The surface this binder covers belongs to a PX domain-containing protein from Phytophthora. It runs across helices bearing aromatic and aliphatic side chains and onto neighbouring loops, with charged residues scattered among them. The binder is an 88-residue minibinder with three helices.

Target sequence: MTTPQLPQLQHLTPVPLVPTRSSQAAAPISFLETVDRVEINATVVRHDVVYYVVDVFLLHHTSRIPTLNTPTASASQPDYQVLHRLSDFAELRYQAWAYAQRKHEDGHICKYCSKYMHFILYSLSQPRLYVKLGAGVERRKKVLKSFCNAFVAMALSSKTEPHSRDAACDGCQAIPHLVECFLRS

Starting binder sequence: DKFELARILLKLDDLREKLKKKEKKIMKKLYKYAKENGASEEIYKLLDEIKDSFQGIASALLVIEHKLEKIIDKLMTDEEVEEFFRNN

Backbone model:
Amino acid sequence: MTTPQLPQLQHLTPVPLVPTRSSQAAAPISFLETVDRVEINATVVRHDVVYYVVDVFLLHHTSRIPTLNTPTASASQPDYQVLHRLSDFAELRYQAWAYAQRKHEDGHICKYCSKYMHFILYSLSQPRLYVKLGAGVERRKKVLKSFCNAFVAMALSSKTEPHSRDAACDGCQAIPHLVECFLRS
Amino acid sequence: DKFELARILLKLDDLREKLKKKEKKIMKKLYKYAKENGASEEIYKLLDEIKDSFQGIASALLVIEHKLEKIIDKLMTDEEVEEFFRNN
């Protein structure tokens, strides 16, 4: 004996009403894919605070060629610049760590988040308050450049598996946005 | 006092760097020994847990240092910070 099979509207069509977290990271990842590199070649001082000039170079495989307003091809001008003080780099690092260390579904930190945590703990390229061994501003520029380029590269490491279980964690969803915001503001 | 906080930051940074060096040295030797002697998966799991403990402590120090740096940034100018760390 079977129960009547009257019209059961939408019983077989429930779909997620809210996009997954992986879809929320798609726009930051798309932007970061356009970043060729970051360079830090200058500082400016404002109100007794040292700001690092972050030169952002974008990949140019689109239709626009640099205009005559930027004729020095040998000098390779950045597409735009943002200013950051040392504490801004430190905050990016901390926020990335905070998201990466959050609880994961299976109790294991994924490869994506583990890569960030390992870099933050062990790499020498860290935004520190002090100048070591008299190297000064020039060494700090190199360190911060390396830090930024590593952060961009790590943010994109989820691209190979955009819909994996790793892509669902708080780190892989949030960190691309953190890096994009840092490079745009 | 702001200079006391900066001195504490230096001590914490030194402690964290010493911890990282010790972890690297010890864990490298232990993993090498385990590989050379065909250690079981249970031994590798224990080594991983020890390494995770080192990393957990280093992470805690990093968080404390970060929060201390934020406080110092509010209390000292960039010139004062540069001068202090140059002299210490």
């Amino acid at each position: 004996m079977t129960t009547p099979q009257l019209p059961q509207l939408q019983h077989l069509t429930p779909v997620p009403l809210v996009p997954t977290r992986s879809s929320q990271a798609a726009a930051p990842i798309s932007f970061l894919e356009t970043v060729d590199r970051v360079e830090i070649n200058a500082t400016v001082v404002r109100h007794d605070v040292v700001y690092y000039v972050v030169d952002v170079f974008l990949l140019h495989h689109t239709s626009r060629i640099p205009t005559l307003n930027t004729p020095t091809a040998s000098a390779s001008q950045p597409d735009y610049q943002v200013l950051h003080r040392l504490s801004d780099f430190a905050e990016l690092r901390y926020q990335a760590w905070a998201y990466a260390q959050r609880k994961h579904e299976d109790g294991h930190i994924c490869k994506y988040c583990s890569k960030y945590m390992h870099f933050i703990l062990y790499s020498l390229s860290q935004p520190r308050l002090y100048v070591k061994l008299g190297a000064g501003v020039e060494r700090r520029k190199k360190v911060l450049k390396s830090f930024c380029n590593a952060f961009v590269a790590m943010a994109l490491s989820s691209k190979t598996e955009p819909h994996s279980r790793d892509a669902a964690c708080d780190g892989c969803q949030a960190i691309p946005h953190l890096v994009e915001c840092f490079l745009r503001s | 006092d702001k200079f006391e906080l900066a001195r504490i930051l230096l001590k914490l940074d030194d402690l964290r760097e010493k911890l990282k060096k010790k972890e690297k040295k010890i864990m490298k030797k232990l993993y090498k020994y385990a590989k050379e002697n065909g250690a079981s998966e249970e031994i590798y799991k224990l080594l991983d847990e020890i390494k995770d403990s080192f990393q957990g402590i280093a992470s805690a120090l990093l968080v404390i240092e970060h929060k201390l740096e934020k406080i110092i940034d509010k209390l000292m100018t960039d010139e004062e910070v540069e001068e202090f760390f140059r002299n210490n």

All structures and binding effects described here are computed predictions, and none comes from a laboratory measurement.

At the start, the binder's first helix lies by target Tyr122, Arg128 and Tyr130, its second crosses target Tyr94, Trp97 and Ile120, and its third reaches target Val50, Leu129 and Tyr130. Every edit is made to the binder, and each design is built on and compared with the running best, initially the starting sequence.

## Design 1

Would changing leucine 9 to phenylalanine and glutamate 23 to leucine make the binder bind less well than the running best?

Yes, it is predicted to bind less well. Binder Phe9 rests against target Leu129 and Tyr130, where leucine only grazed Leu129. Binder Leu23 still meets target Tyr122 but cannot make glutamate's hydrogen bond to it, and binder Lys20 loses its bond to the backbone of target Leu121. These polar losses may outweigh the added packing. Neither edit is kept.

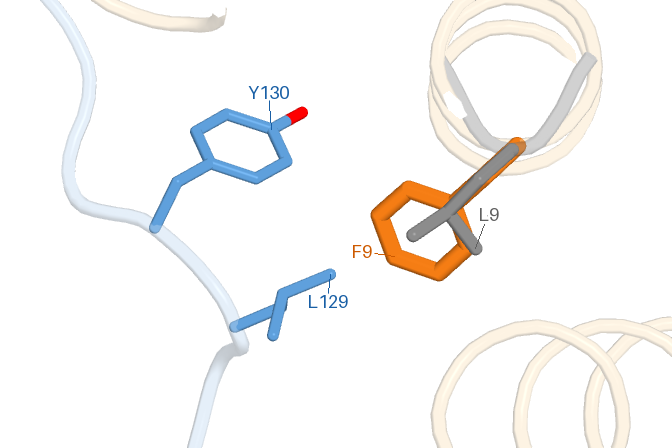
Leucine 9 to phenylalanine, with the old side chain gray, the new one orange, and target Leu129 and Tyr130 blue. Here and below, any dashes link polar atoms that lie close in one sampled model; the discussion ignores those that don't recur across predictions.

## Design 2

Would glutamine 55 to methionine and leucine 62 to phenylalanine hurt the binder's grip?

No, they are predicted to improve it. On the second helix, binder Leu62 touched target Ile120, whereas Phe62 also reaches Arg93, Tyr94, Trp97 and Leu121. Binder Met55 settles against target Met117 and His118, replacing glutamine's faint contact with Leu121 and Tyr122. A broad ring and a flexible nonpolar chain plausibly suit this largely hydrophobic patch, though their shares cannot be separated. Both edits enter the running best.

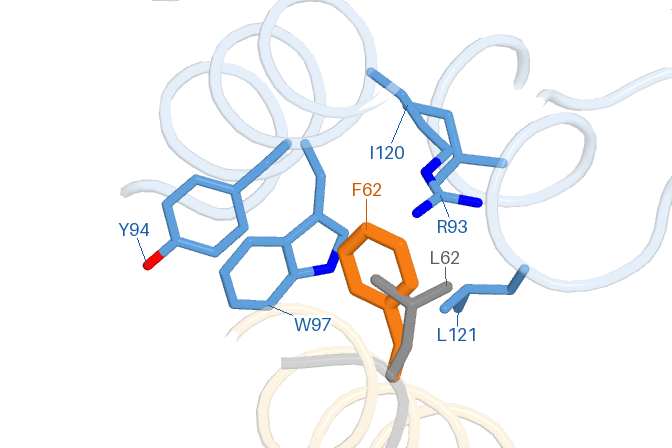
Leucine 62 to phenylalanine among target Arg93, Tyr94, Trp97, Ile120 and Leu121.

## Design 3

Would ordering the design with leucine 10 to tyrosine and valine 81 to isoleucine give me a better binder?

No, the prediction is an equivalent binder. Binder Tyr10 reaches target Val131, where leucine had no stable contact, and binder Ile81 lies against target Tyr130 just as valine did. The extra bulk seems to add little, and neither edit is kept.

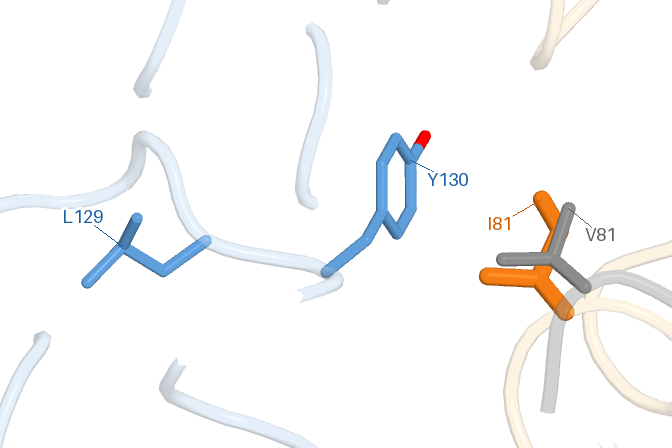
Valine 81 to isoleucine beside target Leu129 and Tyr130.

## Design 4

Does combining leucine 9 to tyrosine, leucine 10 to valine, phenylalanine 62 to glycine and aspartate 78 to asparagine reduce binding?

Yes, predicted binding falls sharply, and the edits are dropped. The binder cannot be placed reliably on the target, so its new contacts are unknown. Previously, binder Leu9 touched target Tyr130 and binder Asp78 bonded to the backbone of target Val50. The likeliest culprit is Gly62, which removes the binder's well-packed ring and tends to destabilize helices.

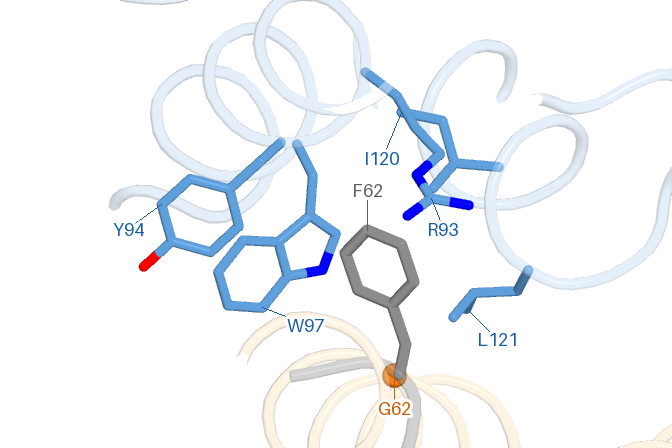
Phenylalanine 62 to glycine, with target Arg93, Tyr94, Trp97, Ile120 and Leu121.

## Design 5

Is the design with leucine 10 to tyrosine, arginine 16 to lysine, phenylalanine 54 to valine and glutamate 69 to lysine a poorer binder than the running best?

Yes, it is modelled as poorer and is set aside. Binder Lys69 still touches target Leu129, but replaces a salt bridge to target Arg93 with a potentially repulsive like charge. Binder Lys16 loses arginine's hydrogen bond to the backbone of target Leu121, while the binder's Tyr10 and Val54 make only glancing contacts.

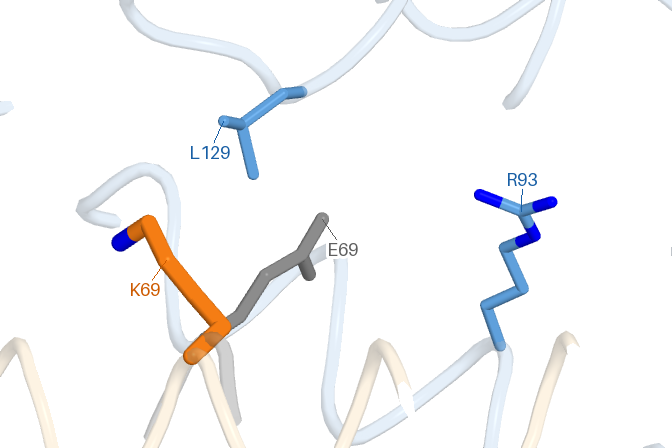
Glutamate 69 to lysine near target Arg93 and Leu129.

## Design 6

Would a design with leucine 10 to methionine, phenylalanine 62 to glutamine, lysine 70 to histidine and phenylalanine 85 to methionine bind less well?

Yes, far less well by prediction. Binder Gln62 hydrogen-bonds to target Trp97 and retains Leu121, but gives up Arg93, Tyr94 and Ile120, suggesting that a polar bond cannot replace the ring's packing. Binder residue 85 moves from target Tyr130 to Val131, and the binder's Met10 and His70 make no lasting contact. The running best stands.

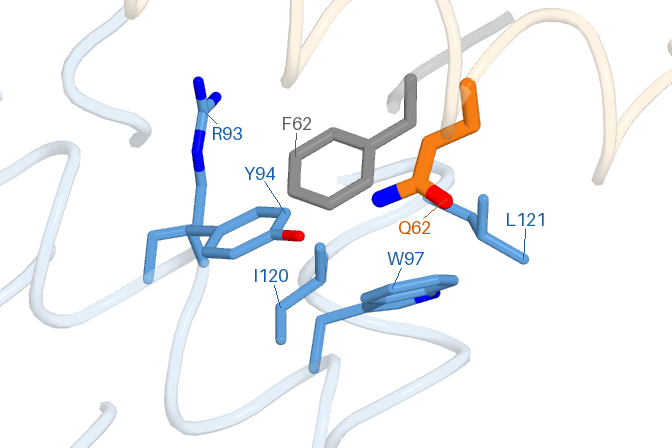
Phenylalanine 62 to glutamine among target Arg93, Tyr94, Trp97, Ile120 and Leu121.

## Design 7

Would phenylalanine 62 to glutamine, histidine 66 to tyrosine, aspartate 78 to valine and valine 81 to tryptophan hurt the binder's grip?

Yes, they are expected to weaken it greatly. Binder Gln62 again holds only target Trp97 and Leu121, and binder Trp81 loses valine's contact with target Tyr130. Binder Tyr66 adds packing with target Ala90 and Glu91, and binder Val78 with target Val49 and Val50, apparently too little to compensate. None is carried forward.

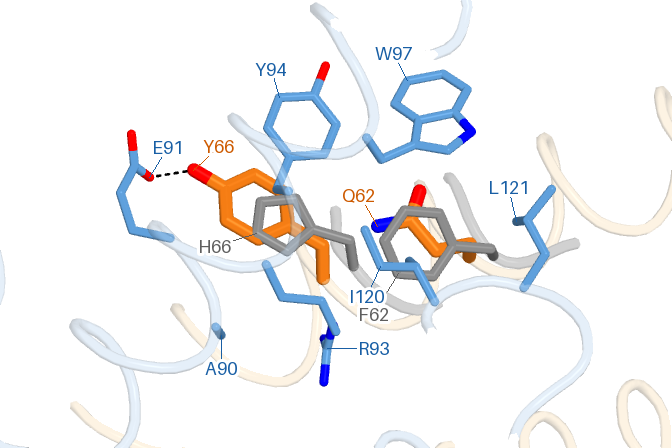
Phenylalanine 62 to glutamine and histidine 66 to tyrosine, with target residues including Glu91, Tyr94, Trp97 and Leu121.

## Design 8

Would ordering methionine 55 to glutamine, phenylalanine 62 to leucine, valine 81 to leucine and glutamate 82 to aspartate give me a better binder?

No, a worse one is predicted, so the running best stays. Binder Gln55 lets go of target Met117 and His118, and binder Leu62 misses target Arg93, Tyr94 and Trp97. Binder Leu81 adds target Leu129, and binder Asp82 preserves the salt bridge to target Arg140, so the two reversions probably explain the decline.

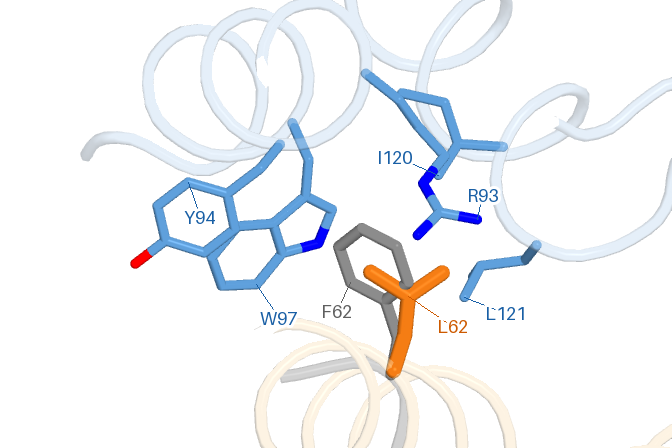
Phenylalanine 62 to leucine beside target Arg93, Tyr94, Trp97, Ile120 and Leu121.

## Design 9

Does combining leucine 10 to phenylalanine, glutamate 23 to aspartate, phenylalanine 54 to tyrosine and glutamate 82 to aspartate reduce binding?

No, computed binding holds. The shorter acids still reach partners: binder Asp23 hydrogen-bonds to target Tyr122, and binder Asp82 pairs with target Arg140. The binder's Phe10 and Tyr54 merely brush the surface, which may be why little changes. The edits are not adopted.

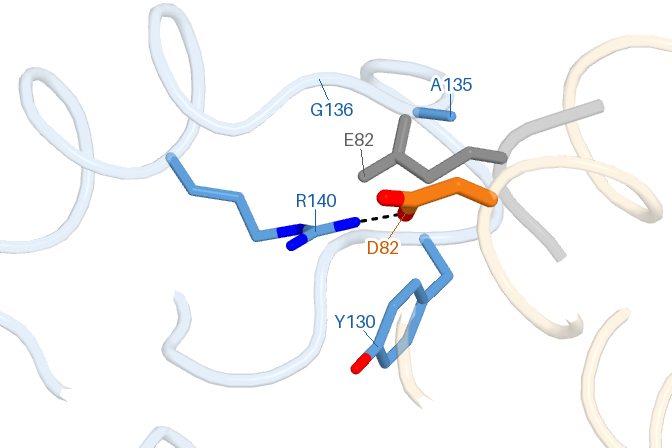
Glutamate 82 to aspartate near target Tyr130, Ala135, Gly136 and Arg140.

## Design 10

Is the design with alanine 58 to tryptophan and histidine 66 to valine a poorer binder?

Yes, it is predicted to be poorer. Binder Val66 stays against target Tyr94 but cannot make histidine's hydrogen bond to target Glu91. Binder Trp58 adds contact with target Leu121 and a hydrogen bond to Tyr122, while binder Met55 leaves target Met117. Either the lost bond or crowding by tryptophan could be responsible. Both edits are discarded.

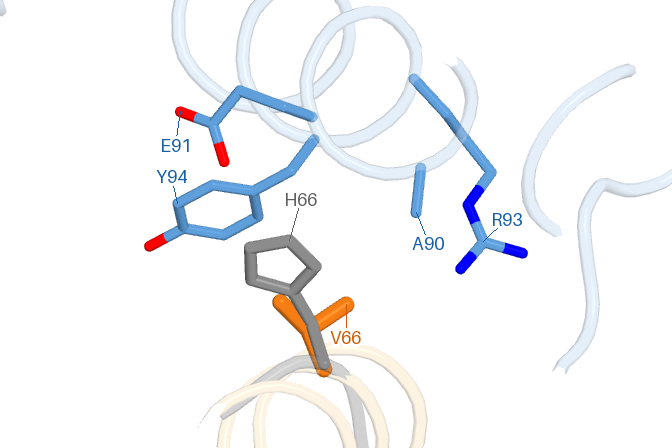
Histidine 66 to valine, with target Ala90, Glu91, Arg93 and Tyr94.

## Design 11

Would a design with glutamate 23 to isoleucine, phenylalanine 54 to isoleucine, methionine 55 to histidine and lysine 70 to arginine bind less well?

Yes, it is expected to bind less well. Binder His55 hydrogen-bonds to target Tyr122 but abandons methionine's packing against target Met117 and His118. The other edited positions make marginal contact at most, before or after, so losing methionine is a reasonable suspect. The running best is unchanged.

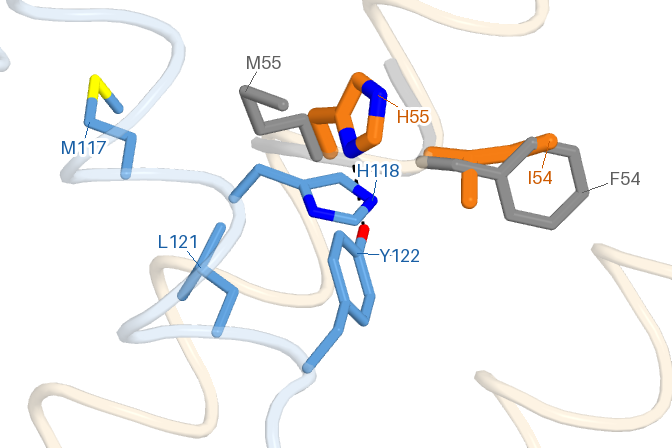
Methionine 55 to histidine and phenylalanine 54 to isoleucine near target Met117, His118, Leu121 and Tyr122.

## Design 12

Would methionine 55 to isoleucine, serine 59 to alanine, valine 63 to tryptophan and histidine 66 to tyrosine hurt the binder's grip?

Yes, the modelled grip weakens greatly. Branched binder Ile55 misses target Met117 and His118, binder Ala59 loses serine's hydrogen bond to target Trp97, and binder residue 63 trades target Trp97 for Tyr94. Binder Tyr66 preserves histidine's contacts. Several disturbances along the second helix probably add up, and none of the edits is kept.

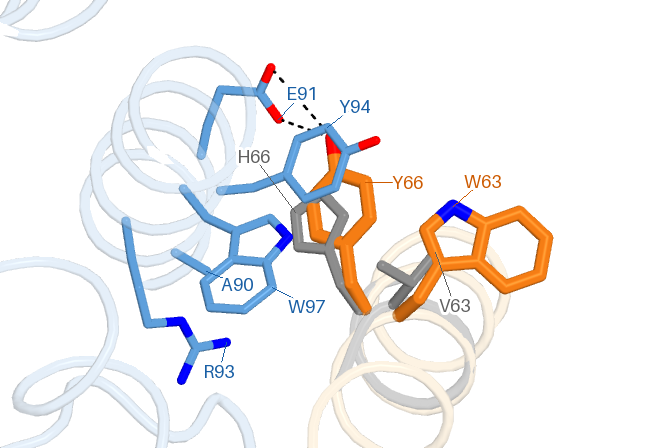
Histidine 66 to tyrosine and valine 63 to tryptophan, with target Ala90, Glu91, Arg93, Tyr94 and Trp97.

## Design 13

Would ordering aspartate 13 to leucine and lysine 20 to alanine give me a better binder?

No, an equivalent one is predicted. Binder Leu13 exchanges a salt bridge with target Arg128 for packing against it. Binder Ala20 still touches target Tyr122, without lysine's bond to its backbone. These polar links appear dispensable, perhaps because water competes for them. The running best remains.

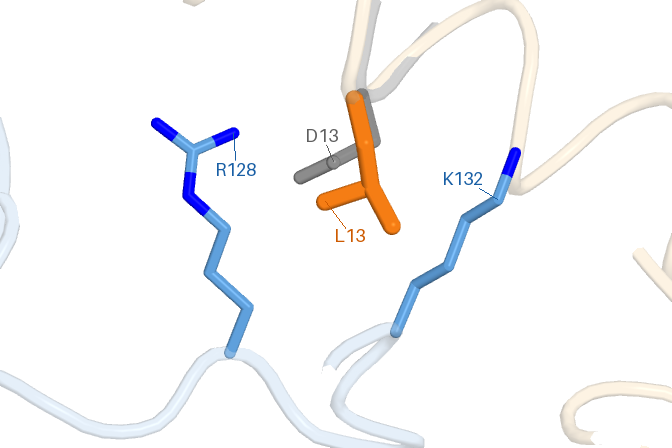
Aspartate 13 to leucine near target Arg128 and Lys132.

## Design 14

Does combining leucine 10 to alanine, glutamate 17 to lysine, glutamate 69 to isoleucine and glutamate 82 to leucine reduce binding?

Yes, it reduces predicted binding, and the edits are dropped. Binder Ile69 loses the salt bridge to target Arg93 and the packing with Leu129. Binder Leu82 touches target Arg140 without pairing with its charge. Binder positions 10 and 17 have no stable contact either way, so removing the acids at 69 and 82 is the more evident explanation.

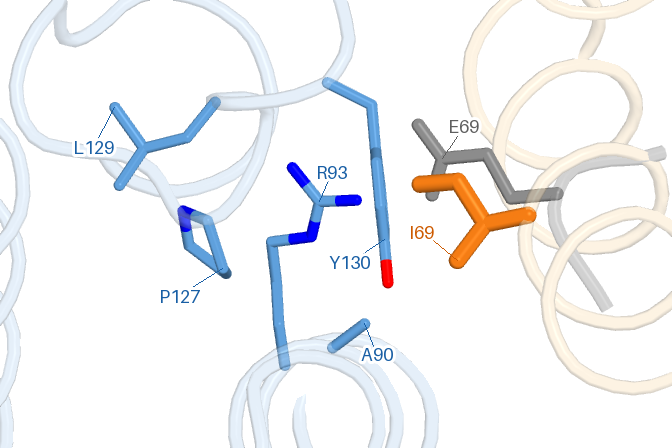
Glutamate 69 to isoleucine among target Ala90, Arg93, Pro127, Leu129 and Tyr130.

## Design 15

Is the design with arginine 16 to phenylalanine, alanine 58 to glutamate, glutamate 82 to isoleucine and phenylalanine 85 to tyrosine a poorer binder?

No, it is computed to be equivalent, and is not adopted. The binder's Phe16 and Ile82 lose their links to target Leu121 and Arg140, respectively, and binder Glu69 parts from target Arg93. New bonds may compensate, from binder Glu58 to target Tyr122 and binder Glu65 to target Arg128. Binder Tyr85 meets target Tyr130 as phenylalanine did.

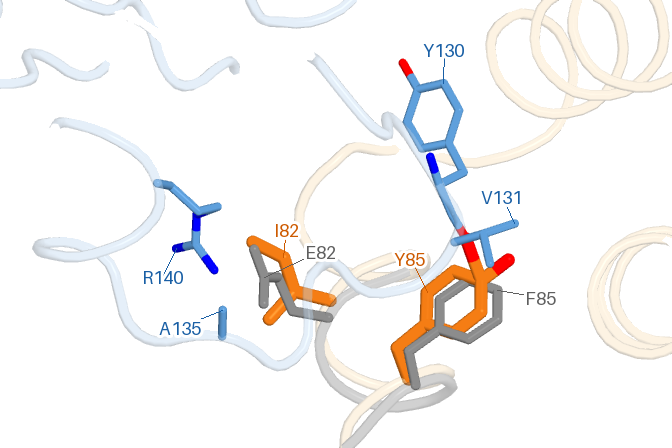
Phenylalanine 85 to tyrosine and glutamate 82 to isoleucine near target Tyr130, Val131, Ala135 and Arg140.

## Design 16

Would a design with arginine 16 to histidine, histidine 66 to arginine, leucine 68 to alanine and phenylalanine 85 to tyrosine bind less well?

No, it is predicted to bind better and becomes the running best. Binder Arg66 turns a hydrogen bond with target Glu91 into a salt bridge, while lying against Ala90 and Tyr94. Binder His16 keeps the bond to target Leu121's backbone without placing arginine's positive charge beside target Arg128.

The binder also shifts. Its Ala68 now meets target Leu129, its Leu10 reaches target Leu129 and Leu133, and its Tyr85 lies along target Gly134, Ala135 and Gly136. Better charge matching and closer loop packing may together outweigh the salt bridges lost to target Arg85 and Arg93.

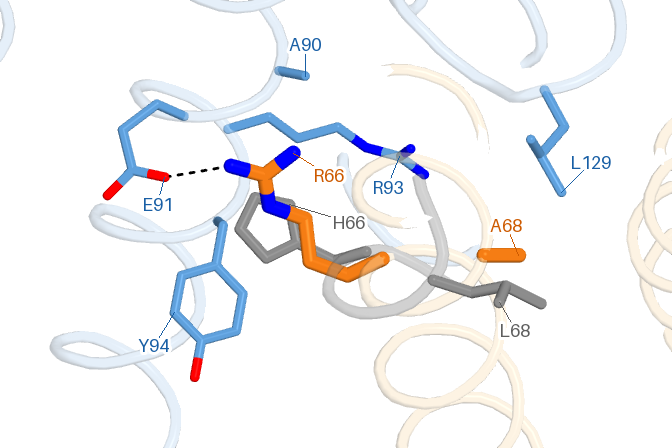
Histidine 66 to arginine and leucine 68 to alanine, with target Ala90, Glu91, Arg93, Tyr94 and Leu129.

## Design 17

Would histidine 16 to aspartate and alanine 68 to leucine hurt the binder's grip?

Yes, they are predicted to weaken it. Binder Asp16 trades the bond to target Leu121 for a salt bridge with Arg128. However, the binder's Leu68, Leu10 and Asp13 all lose contact with target Leu129. Small alanine may allow a close approach that leucine prevents, although neither edit is tested alone. Neither is kept.

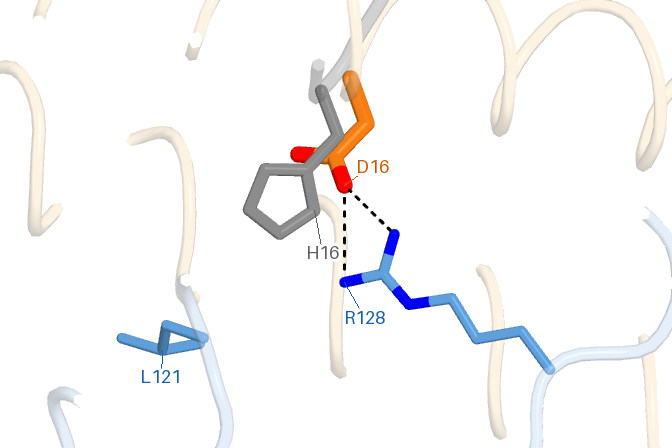
Histidine 16 to aspartate near target Leu121 and Arg128.

## What this target wants

The overall best is design 16, predicted to bind far better than the start. It carries glutamine 55 to methionine and leucine 62 to phenylalanine from design 2, along with its own four edits.

Final binder sequence: DKFELARILLKLDDLHEKLKKKEKKIMKKLYKYAKENGASEEIYKLLDEIKDSFMGIASALFVIERKAEKIIDKLMTDEEVEEFYRNN

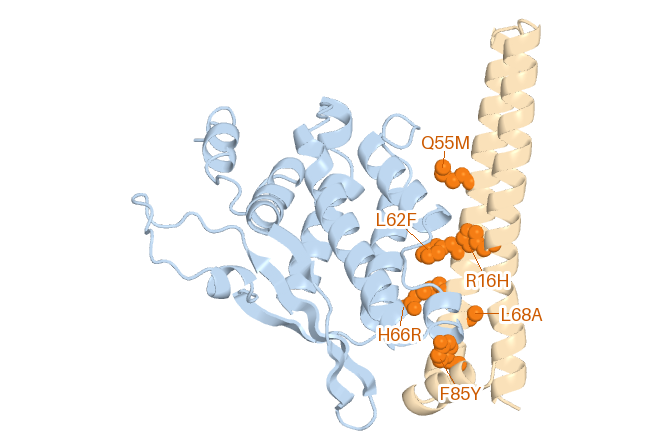
The whole final complex, with the target pale blue, the binder pale orange and side chains that differ from the start as orange spheres.

The predictions favor a hydrophobic core on the binder's second helix: Phe62 against target Tyr94, Trp97, Ile120 and Leu121, and flexible Met55 against target Met117 and His118. Around it, they favor a combination of binder Arg66 paired with target Glu91, small Ala68 beside target Leu129, His16 bonding to the target backbone, and Tyr85 along the target loop.

They argue against smaller or polar residues at binder position 62 and polar or branched ones at 55. Designs replacing binder Glu69 also fare worse, although its salt bridge to target Arg93 is dispensable. Because the edits come in groups, these preferences are inferences. Extra bulk at binder positions 10 and 81 brings no evident gain, and the predictions do not favor giving up core packing for an additional polar bond.